Student: How does a minibinder grip a site that mixes greasy patches, exposed aromatic rings, polar side chains and bare backbone? The target is a Clostridiaceae methionyl-tRNA formyltransferase, or possibly one domain of it.

Target: GKICGVKQQSDGSSYVQMLNKQMAKINWNDSSINIHNLIRGLSSWPYKNINSWPTAHTYYKDIPIKIFKSKSLEANIIKPPGYIIDANNEGITVATNNGILIIEILQFLGGKPLEVKEFLKGNKIEKGIVLS

Starting binder: MSEYEEILEKLKKLLEKAKTVTEEQLEEYRKEVREVASALEFDKKILELFQQIMVYLAGKYGLPDEELDKIKEMFYKKIEEQQ

Here is the predicted structure of the unmutated complex.
Amino acid sequence: GKICGVKQQSDGSSYVQMLNKQMAKINWNDSSINIHNLIRGLSSWPYKNINSWPTAHTYYKDIPIKIFKSKSLEANIIKPPGYIIDANNEGITVATNNGILIIEILQFLGGKPLEVKEFLKGNKIEKGIVLS
Amino acid sequence: MSEYEEILEKLKKLLEKAKTVTEEQLEEYRKEVREVASALEFDKKILELFQQIMVYLAGKYGLPDEELDKIKEMFYKKIEEQQ
Repeated sequence: GKICGVKQQSDGSSYVQMLNKQMAKINWNDSSINIHNLIRGLSSWPYKNINSWPTAHTYYKDIPIKIFKSKSLEANIIKPPGYIIDANNEGITVATNNGILIIEILQFLGGKPLEVKEFLKGNKIEKGIVLS
Repeated sequence: MSEYEEILEKLKKLLEKAKTVTEEQLEEYRKEVREVASALEFDKKILELFQQIMVYLAGKYGLPDEELDKIKEMFYKKIEEQQ
């Protein structure tokens, strides 16, 4: 896996921080199950998030988004990994390499963690954008 | 401080153990993680090691949310109380 390929560049705290940062960036070319498990393993939800701590994250139009809760479902989707299929009160549905990931709780830059249904009351998520 | 260094060593050993735990050993390993989590003090390095262990439990070992939540409660709730 990805862990086996990590080079040891330095010792101490900077090496540990780099591993967590690399692990925390979502690779949408992974399976939805693997992405889901990364999210739930790193997530502090429902406890308070500490801003400097690694959380599973992605980028929407270059804006960082932290993801705290998700659901993984099997699906045959013919869309590129990271493609936003739908955004509604049930969540933001995203294509992966195998299955779909439904984002249920997210935090936009500078905001607080919100359920997607609450987030969509004040924000728009465009279908067809590819998360990166 | 020797107590801090002891905690870090326990976490490093638990992380190495996470790579090789068998199905038969998983219940005892999970209990060991919970015990260490209950004794943790807040520190950035402790958090990062704890998170790596949690990713192994969630992913490689497929622990259900209820079990992960019990471990998270012991760690994150304690951190909130120290704020």

Tutor: It has to cover the greasy parts without stranding polar groups. All structures and binding outcomes here are computed estimates, not measurements.

Student: Sort the binder mutations M54->L, V55->A and E73->D into one of three bins: stronger, weaker or no change.

Tutor: Weaker, by prediction, so the start remains the running best. No reliable pose emerges. V55 covers target M23, L38, G41 and L42, which alanine may be too small to do, but any of the mutations could be responsible.

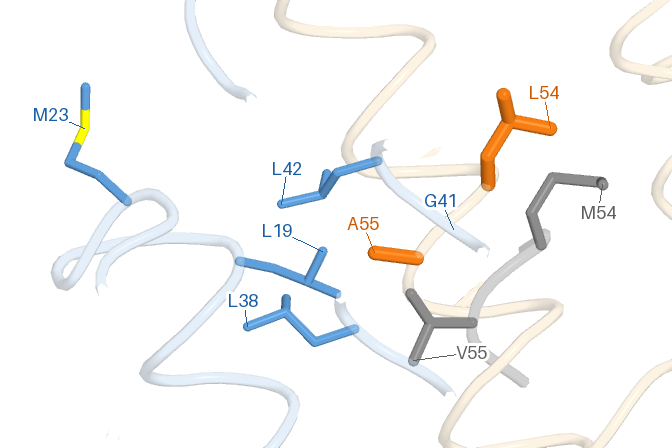
V55->A and M54->L near target M23, L38, G41 and L42, with old side chains gray, new ones orange and target residues blue. These views use one predicted model apiece and draw its polar contacts as dashes; some don't hold up in repeat predictions, and the text doesn't count them.

Student: Is binding better after L47->Y, E48->Y and E73->M?

Tutor: Predicted better, yes, and all are kept. Binder Y48 retains glutamate's contacts, reaches target P54 and hydrogen-bonds to target Q17. Binder Y47 only grazes target W53, which leucine rested against, while M73 still meets target Y47. The credit can't be divided.

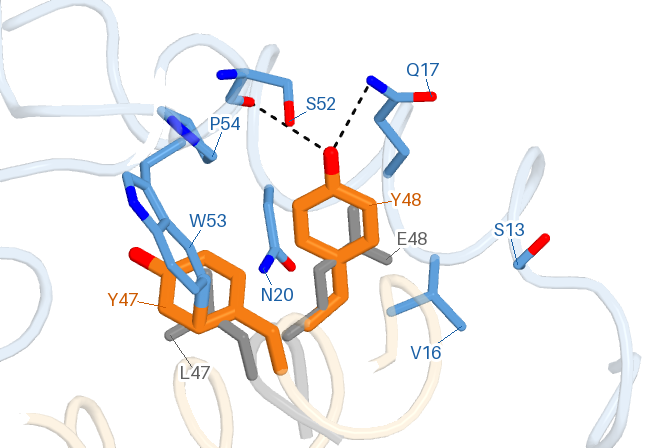
E48->Y and L47->Y near target V16, Q17, N20, W53 and P54.

Student: Rank Q51->S against the running best.

Tutor: The running best is predicted to bind more strongly. Glutamine, on binder helix 3, hydrogen-bonds to target N20 and the backbone of L42 and P54. Serine loses those bonds, probably because it is too short in this pose.

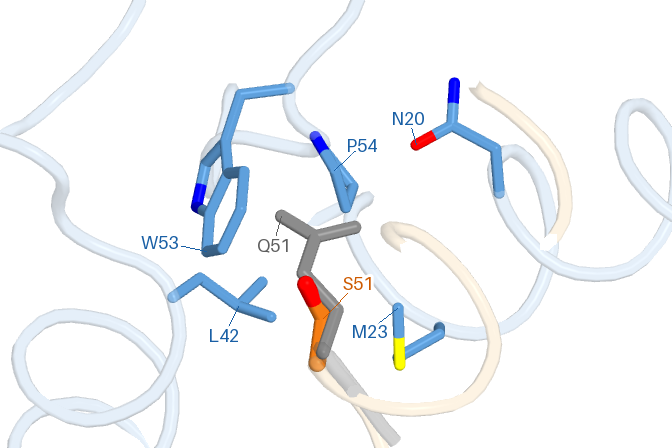
Q51->S near target N20, L42 and P54.

Student: Which bin for V55->L?

Tutor: Stronger in the prediction, so it stays. Valine here contacts target M23, G41 and L42; leucine also reaches L38, plausibly filling that hydrophobic patch more fully.

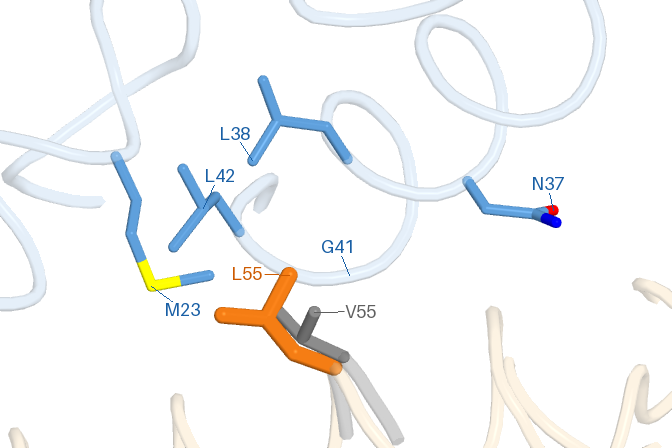
V55->L near target M23, L38, G41 and L42.

Student: Does L68->Y improve binding?

Tutor: No, it's predicted to be far worse. On helix 4, tyrosine lies against target R40 as leucine does and adds a bond to its backbone. But binder Y48 loses its bonds to target Q17 and N20, suggesting the ring unsettles the wider fit.

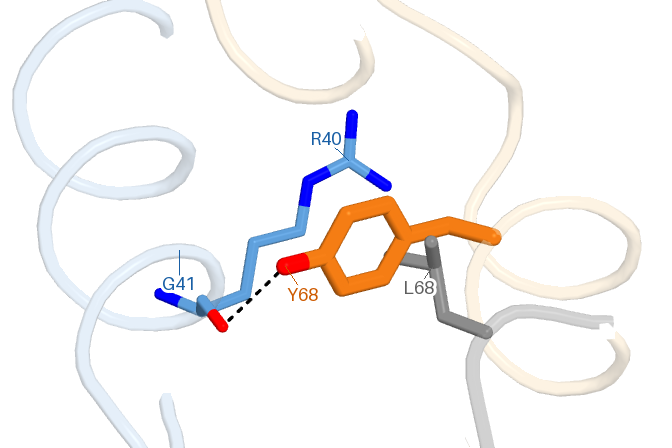
L68->Y beside target R40 and G41.

Student: Which binds more strongly, the running best or Q51->M, A58->P and E80->I?

Tutor: The running best, by a wide predicted margin; the variant has no dependable pose. Methionine and isoleucine can't replace the polar side chains' hydrogen bonds, and proline may distort helix 3 where A58's backbone bonds to target N37 and R40.

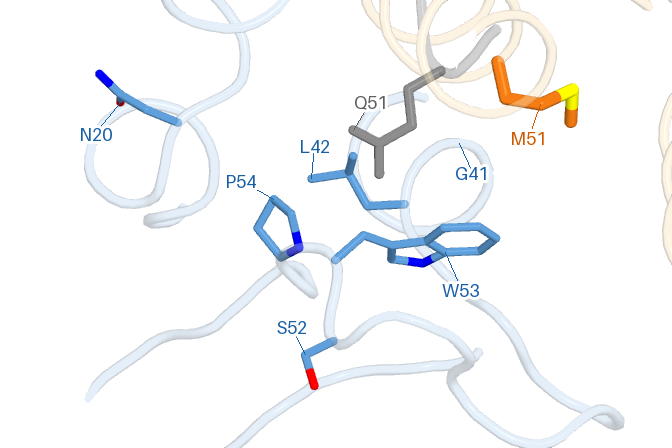
Q51->M near target N20, L42 and P54.

Student: Stronger, weaker or unchanged with D69->F?

Tutor: Much weaker, computationally. Aspartate sits against target P46. Phenylalanine may be too bulky there, but without a trustworthy pose the cause is unclear.

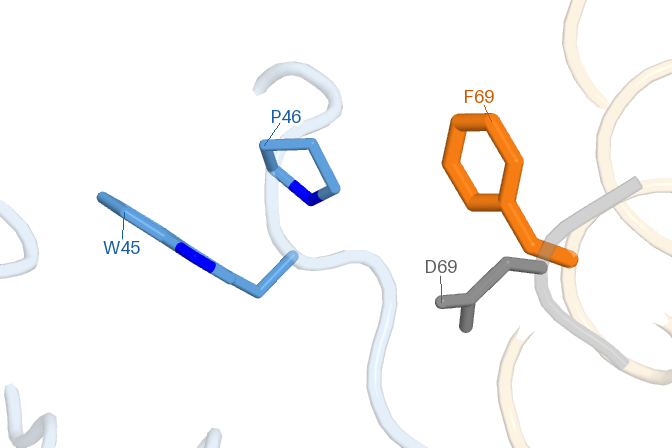
D69->F near target W45 and P46.

Student: Is binding better after K45->E, M54->L and Y76->F?

Tutor: No, the prediction is far worse. Binder position 45 lets go of target S13, position 54 moves from target G41 to W53, and position 76 trades target S52 for W53. Binder Q51 also loses its bond to target L42. No single cause stands out.

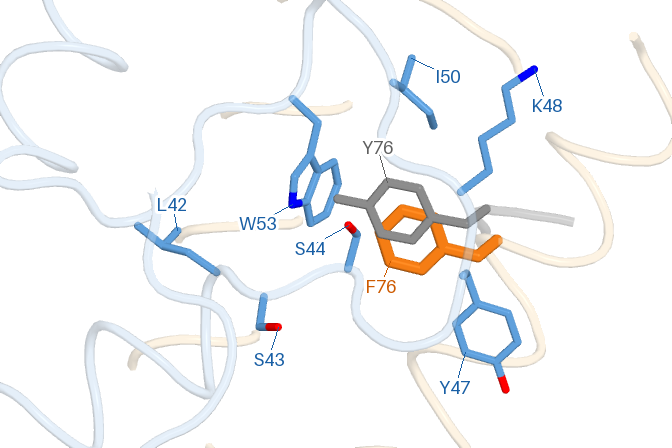
Y76->F near target S44, Y47, I50 and W53.

Student: How does K13->E rank against the running best?

Tutor: The variant is predicted stronger and takes over. Neither side chain, on binder helix 1, steadily touches the target. Binder E80 gains a bond to target K48's backbone, but the contacts don't explain how this distant mutation helps.

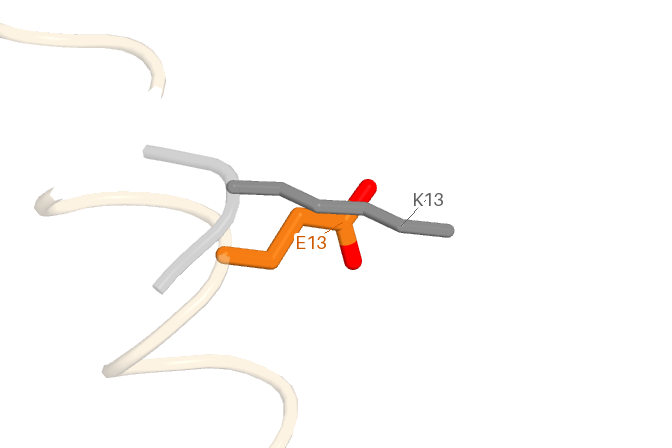
K13->E, with no target residue close enough to draw.

Student: Sort L49->A, L63->I and L68->F.

Tutor: Far weaker, as modelled. Alanine nearly loses target V16, I63 keeps its backbone bond to target R40, and F68 spreads from R40 onto G41. Binder Y48 again loses its bond to target N20, echoing the earlier ring at 68, though this design doesn't isolate it.

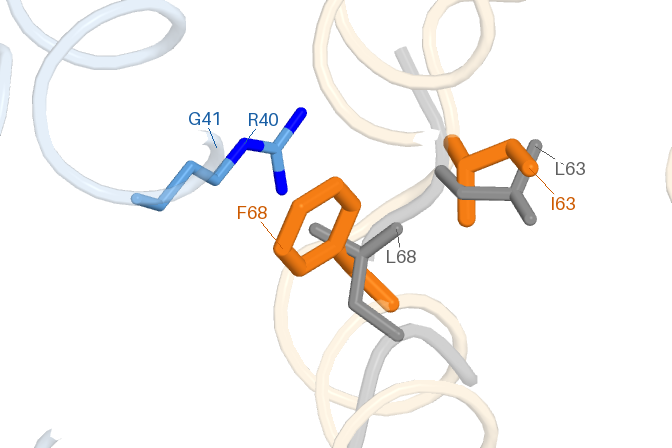
L68->F and L63->I beside target R40 and G41.

Student: Do K44->D, Q51->S and Y76->F improve binding?

Tutor: Yes, in the prediction, and this becomes the running best. The pose shifts. Unlike lysine, D44 holds a steady contact, touching target V16 and taking over Y48's bonds to target Q17 and N20. Binder S51 gives up glutamine's bonds and joins F50, F75 and F76 against target W53. Serine alone does worse, so its value apparently depends on its neighbors.

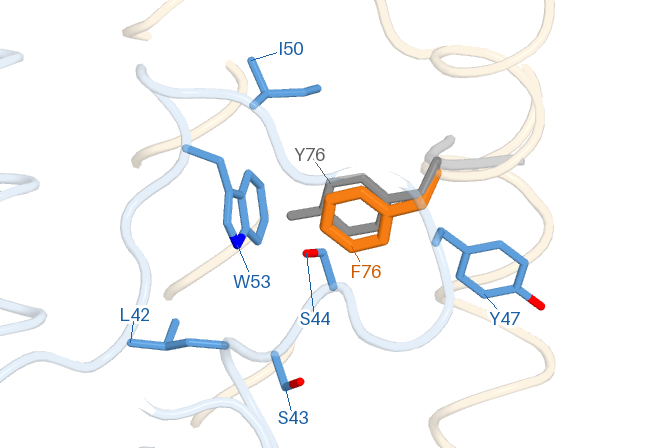
Y76->F near target S44, Y47 and W53.

Student: Rank Y48->T, F76->Q and I79->Y against that.

Tutor: The running best is predicted far stronger. Threonine leaves target L19 and N20 for V16. Glutamine bonds to target K48's backbone but abandons S44 and W53, while Y79 adds target K48 to I50. The new contacts seemingly can't offset the lost aromatic packing.

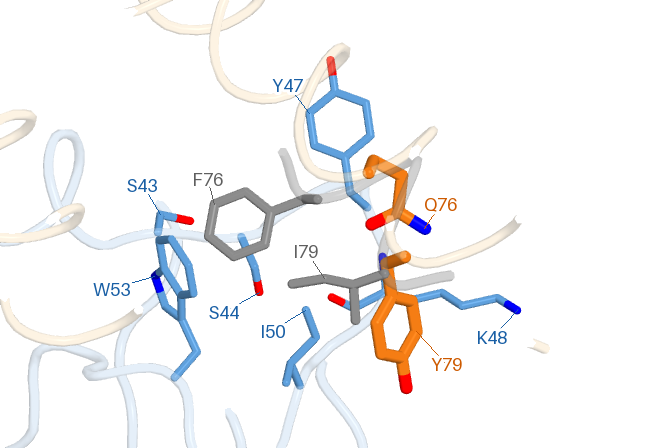
F76->Q and I79->Y near target Y47, K48, I50 and W53.

Student: Which bin for Y48->I, P64->S and L68->D?

Tutor: Much weaker by prediction, with no credible pose. Binder Y48 covers target L19 and N20, P64 skims target R40, and L68 rests on it. Aspartate might seem to suit arginine, but it removes a nonpolar contact; its own effect remains unknown.

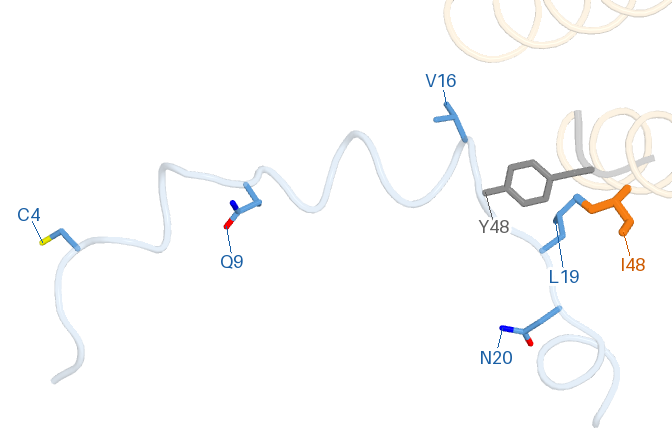
Y48->I near target V16, L19 and N20.

Student: Is binding better after Y47->F?

Tutor: Not better; it's predicted about the same, so tyrosine stays. Both rings lie against target S52 and W53, and phenylalanine adds I50. The hydroxyl appears dispensable.

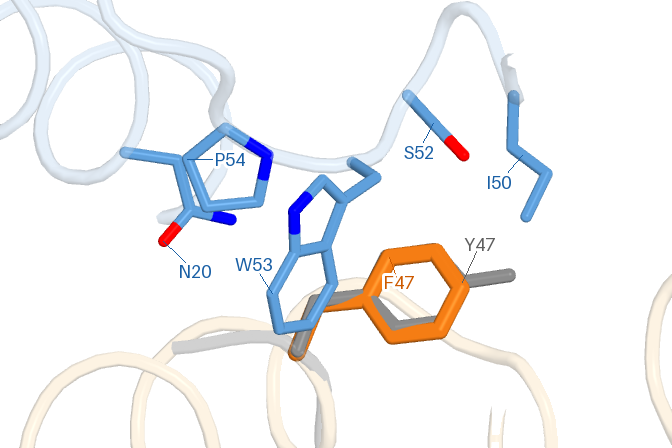
Y47->F near target I50, S52 and W53.

Student: Which is stronger, the running best or L55->F, F75->Y and Q83->L?

Tutor: The running best, by far, in the prediction. F55 keeps target M23 and L38 but loses G41 and L42, perhaps overfilling the patch. Position 75 comes off target W53, and L83 swaps faint contacts for target N49.

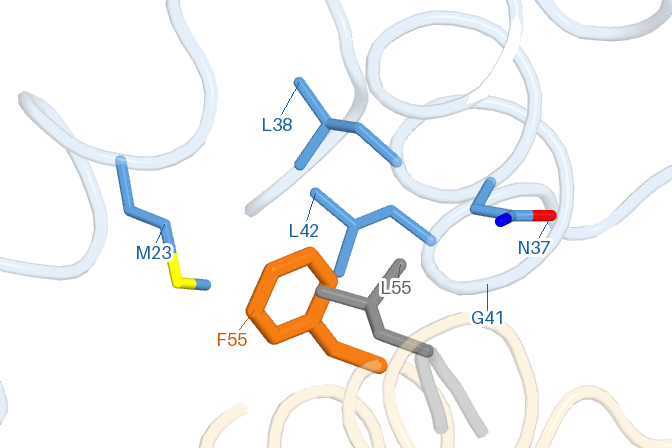
L55->F near target M23, L38, G41 and L42.

Student: Sort Y48->W, L68->I and K77->G.

Tutor: Far weaker, as computed. Tryptophan adds target V16 to L19 and N20, but I68 hardly reaches target R40, and G77 nearly loses target Y47. Glycine may also loosen helix 4, so tryptophan needn't be the culprit.

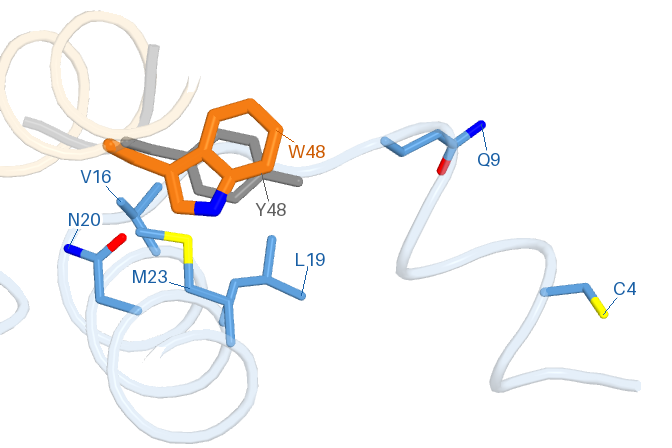
Y48->W near target V16, L19 and N20.

Student: Does F76->Y help?

Tutor: No, it's predicted worse. Tyrosine keeps target S44 and Y47 and adds I50, but hydrogen-bonds to W53 instead of packing against it. Binder K77 also loses target Y47. This pose seems to prefer a nonpolar ring.

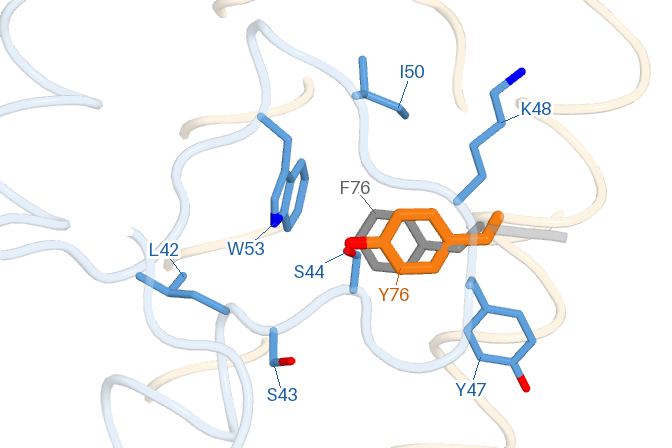
F76->Y near target S44, Y47, I50 and W53.

Student: Rank Q83->H against the running best.

Tutor: Neither leads; they're predicted about equivalent, so glutamine stays. At the binder's tip it only brushes target K48 and I50, and histidine makes no lasting contact, so little seems at stake.

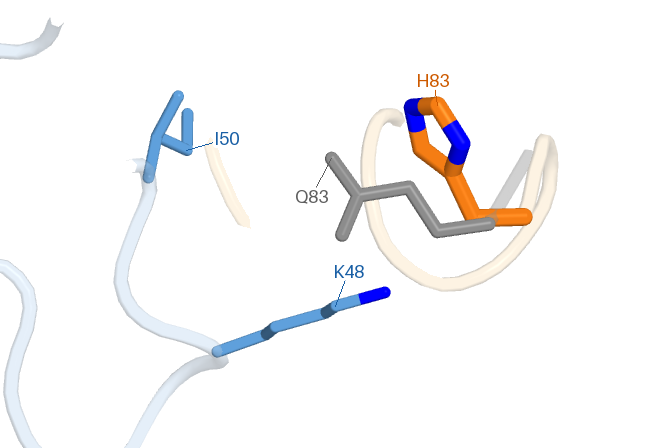
Q83->H near target K48 and I50.

Student: Which design is best overall?

Tutor: The one carrying K13->E, K44->D, L47->Y, E48->Y, Q51->S, V55->L, E73->M and Y76->F. It is predicted to bind far better than the start, with a confidently modelled interface.

Final binder: MSEYEEILEKLKELLEKAKTVTEEQLEEYRKEVREVASALEFDDKIYYLFSQIMLYLAGKYGLPDEELDKIKMMFFKKIEEQQ

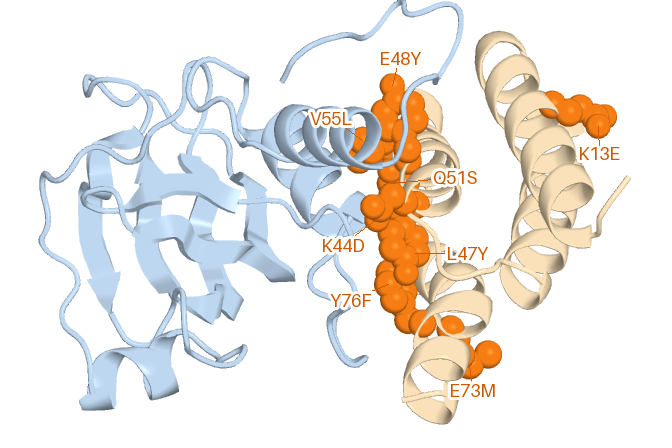
The final complex, with the target pale blue, the binder pale orange and side chains that differ from the start as orange spheres.

Student: What does this target want from a binder?

Tutor: The predictions favor leucine at binder position 55, filling the patch of target M23, L38, G41 and L42. They favor aromatic rings at binder positions 47, 50, 75 and 76 around target W53, with phenylalanine preferred at 76. Binder Y48 covers target L19 and N20, while M73, F76, K77 and E80 surround target Y47.

Polar contacts complete the modelled grip: binder D44 bonds to target Q17 and N20, D65 forms a salt bridge with target R40, and K72 and E80 bond to target backbone. Binder position 51 favors glutamine in the earlier pose but accepts serine alongside D44 and F76.

The predictions argue for keeping binder L68 against target R40, and for avoiding large rings at 68 and 69. More tentatively, avoid alanine or phenylalanine at 55. An added hydrogen bond doesn't guarantee stronger predicted binding if packing suffers.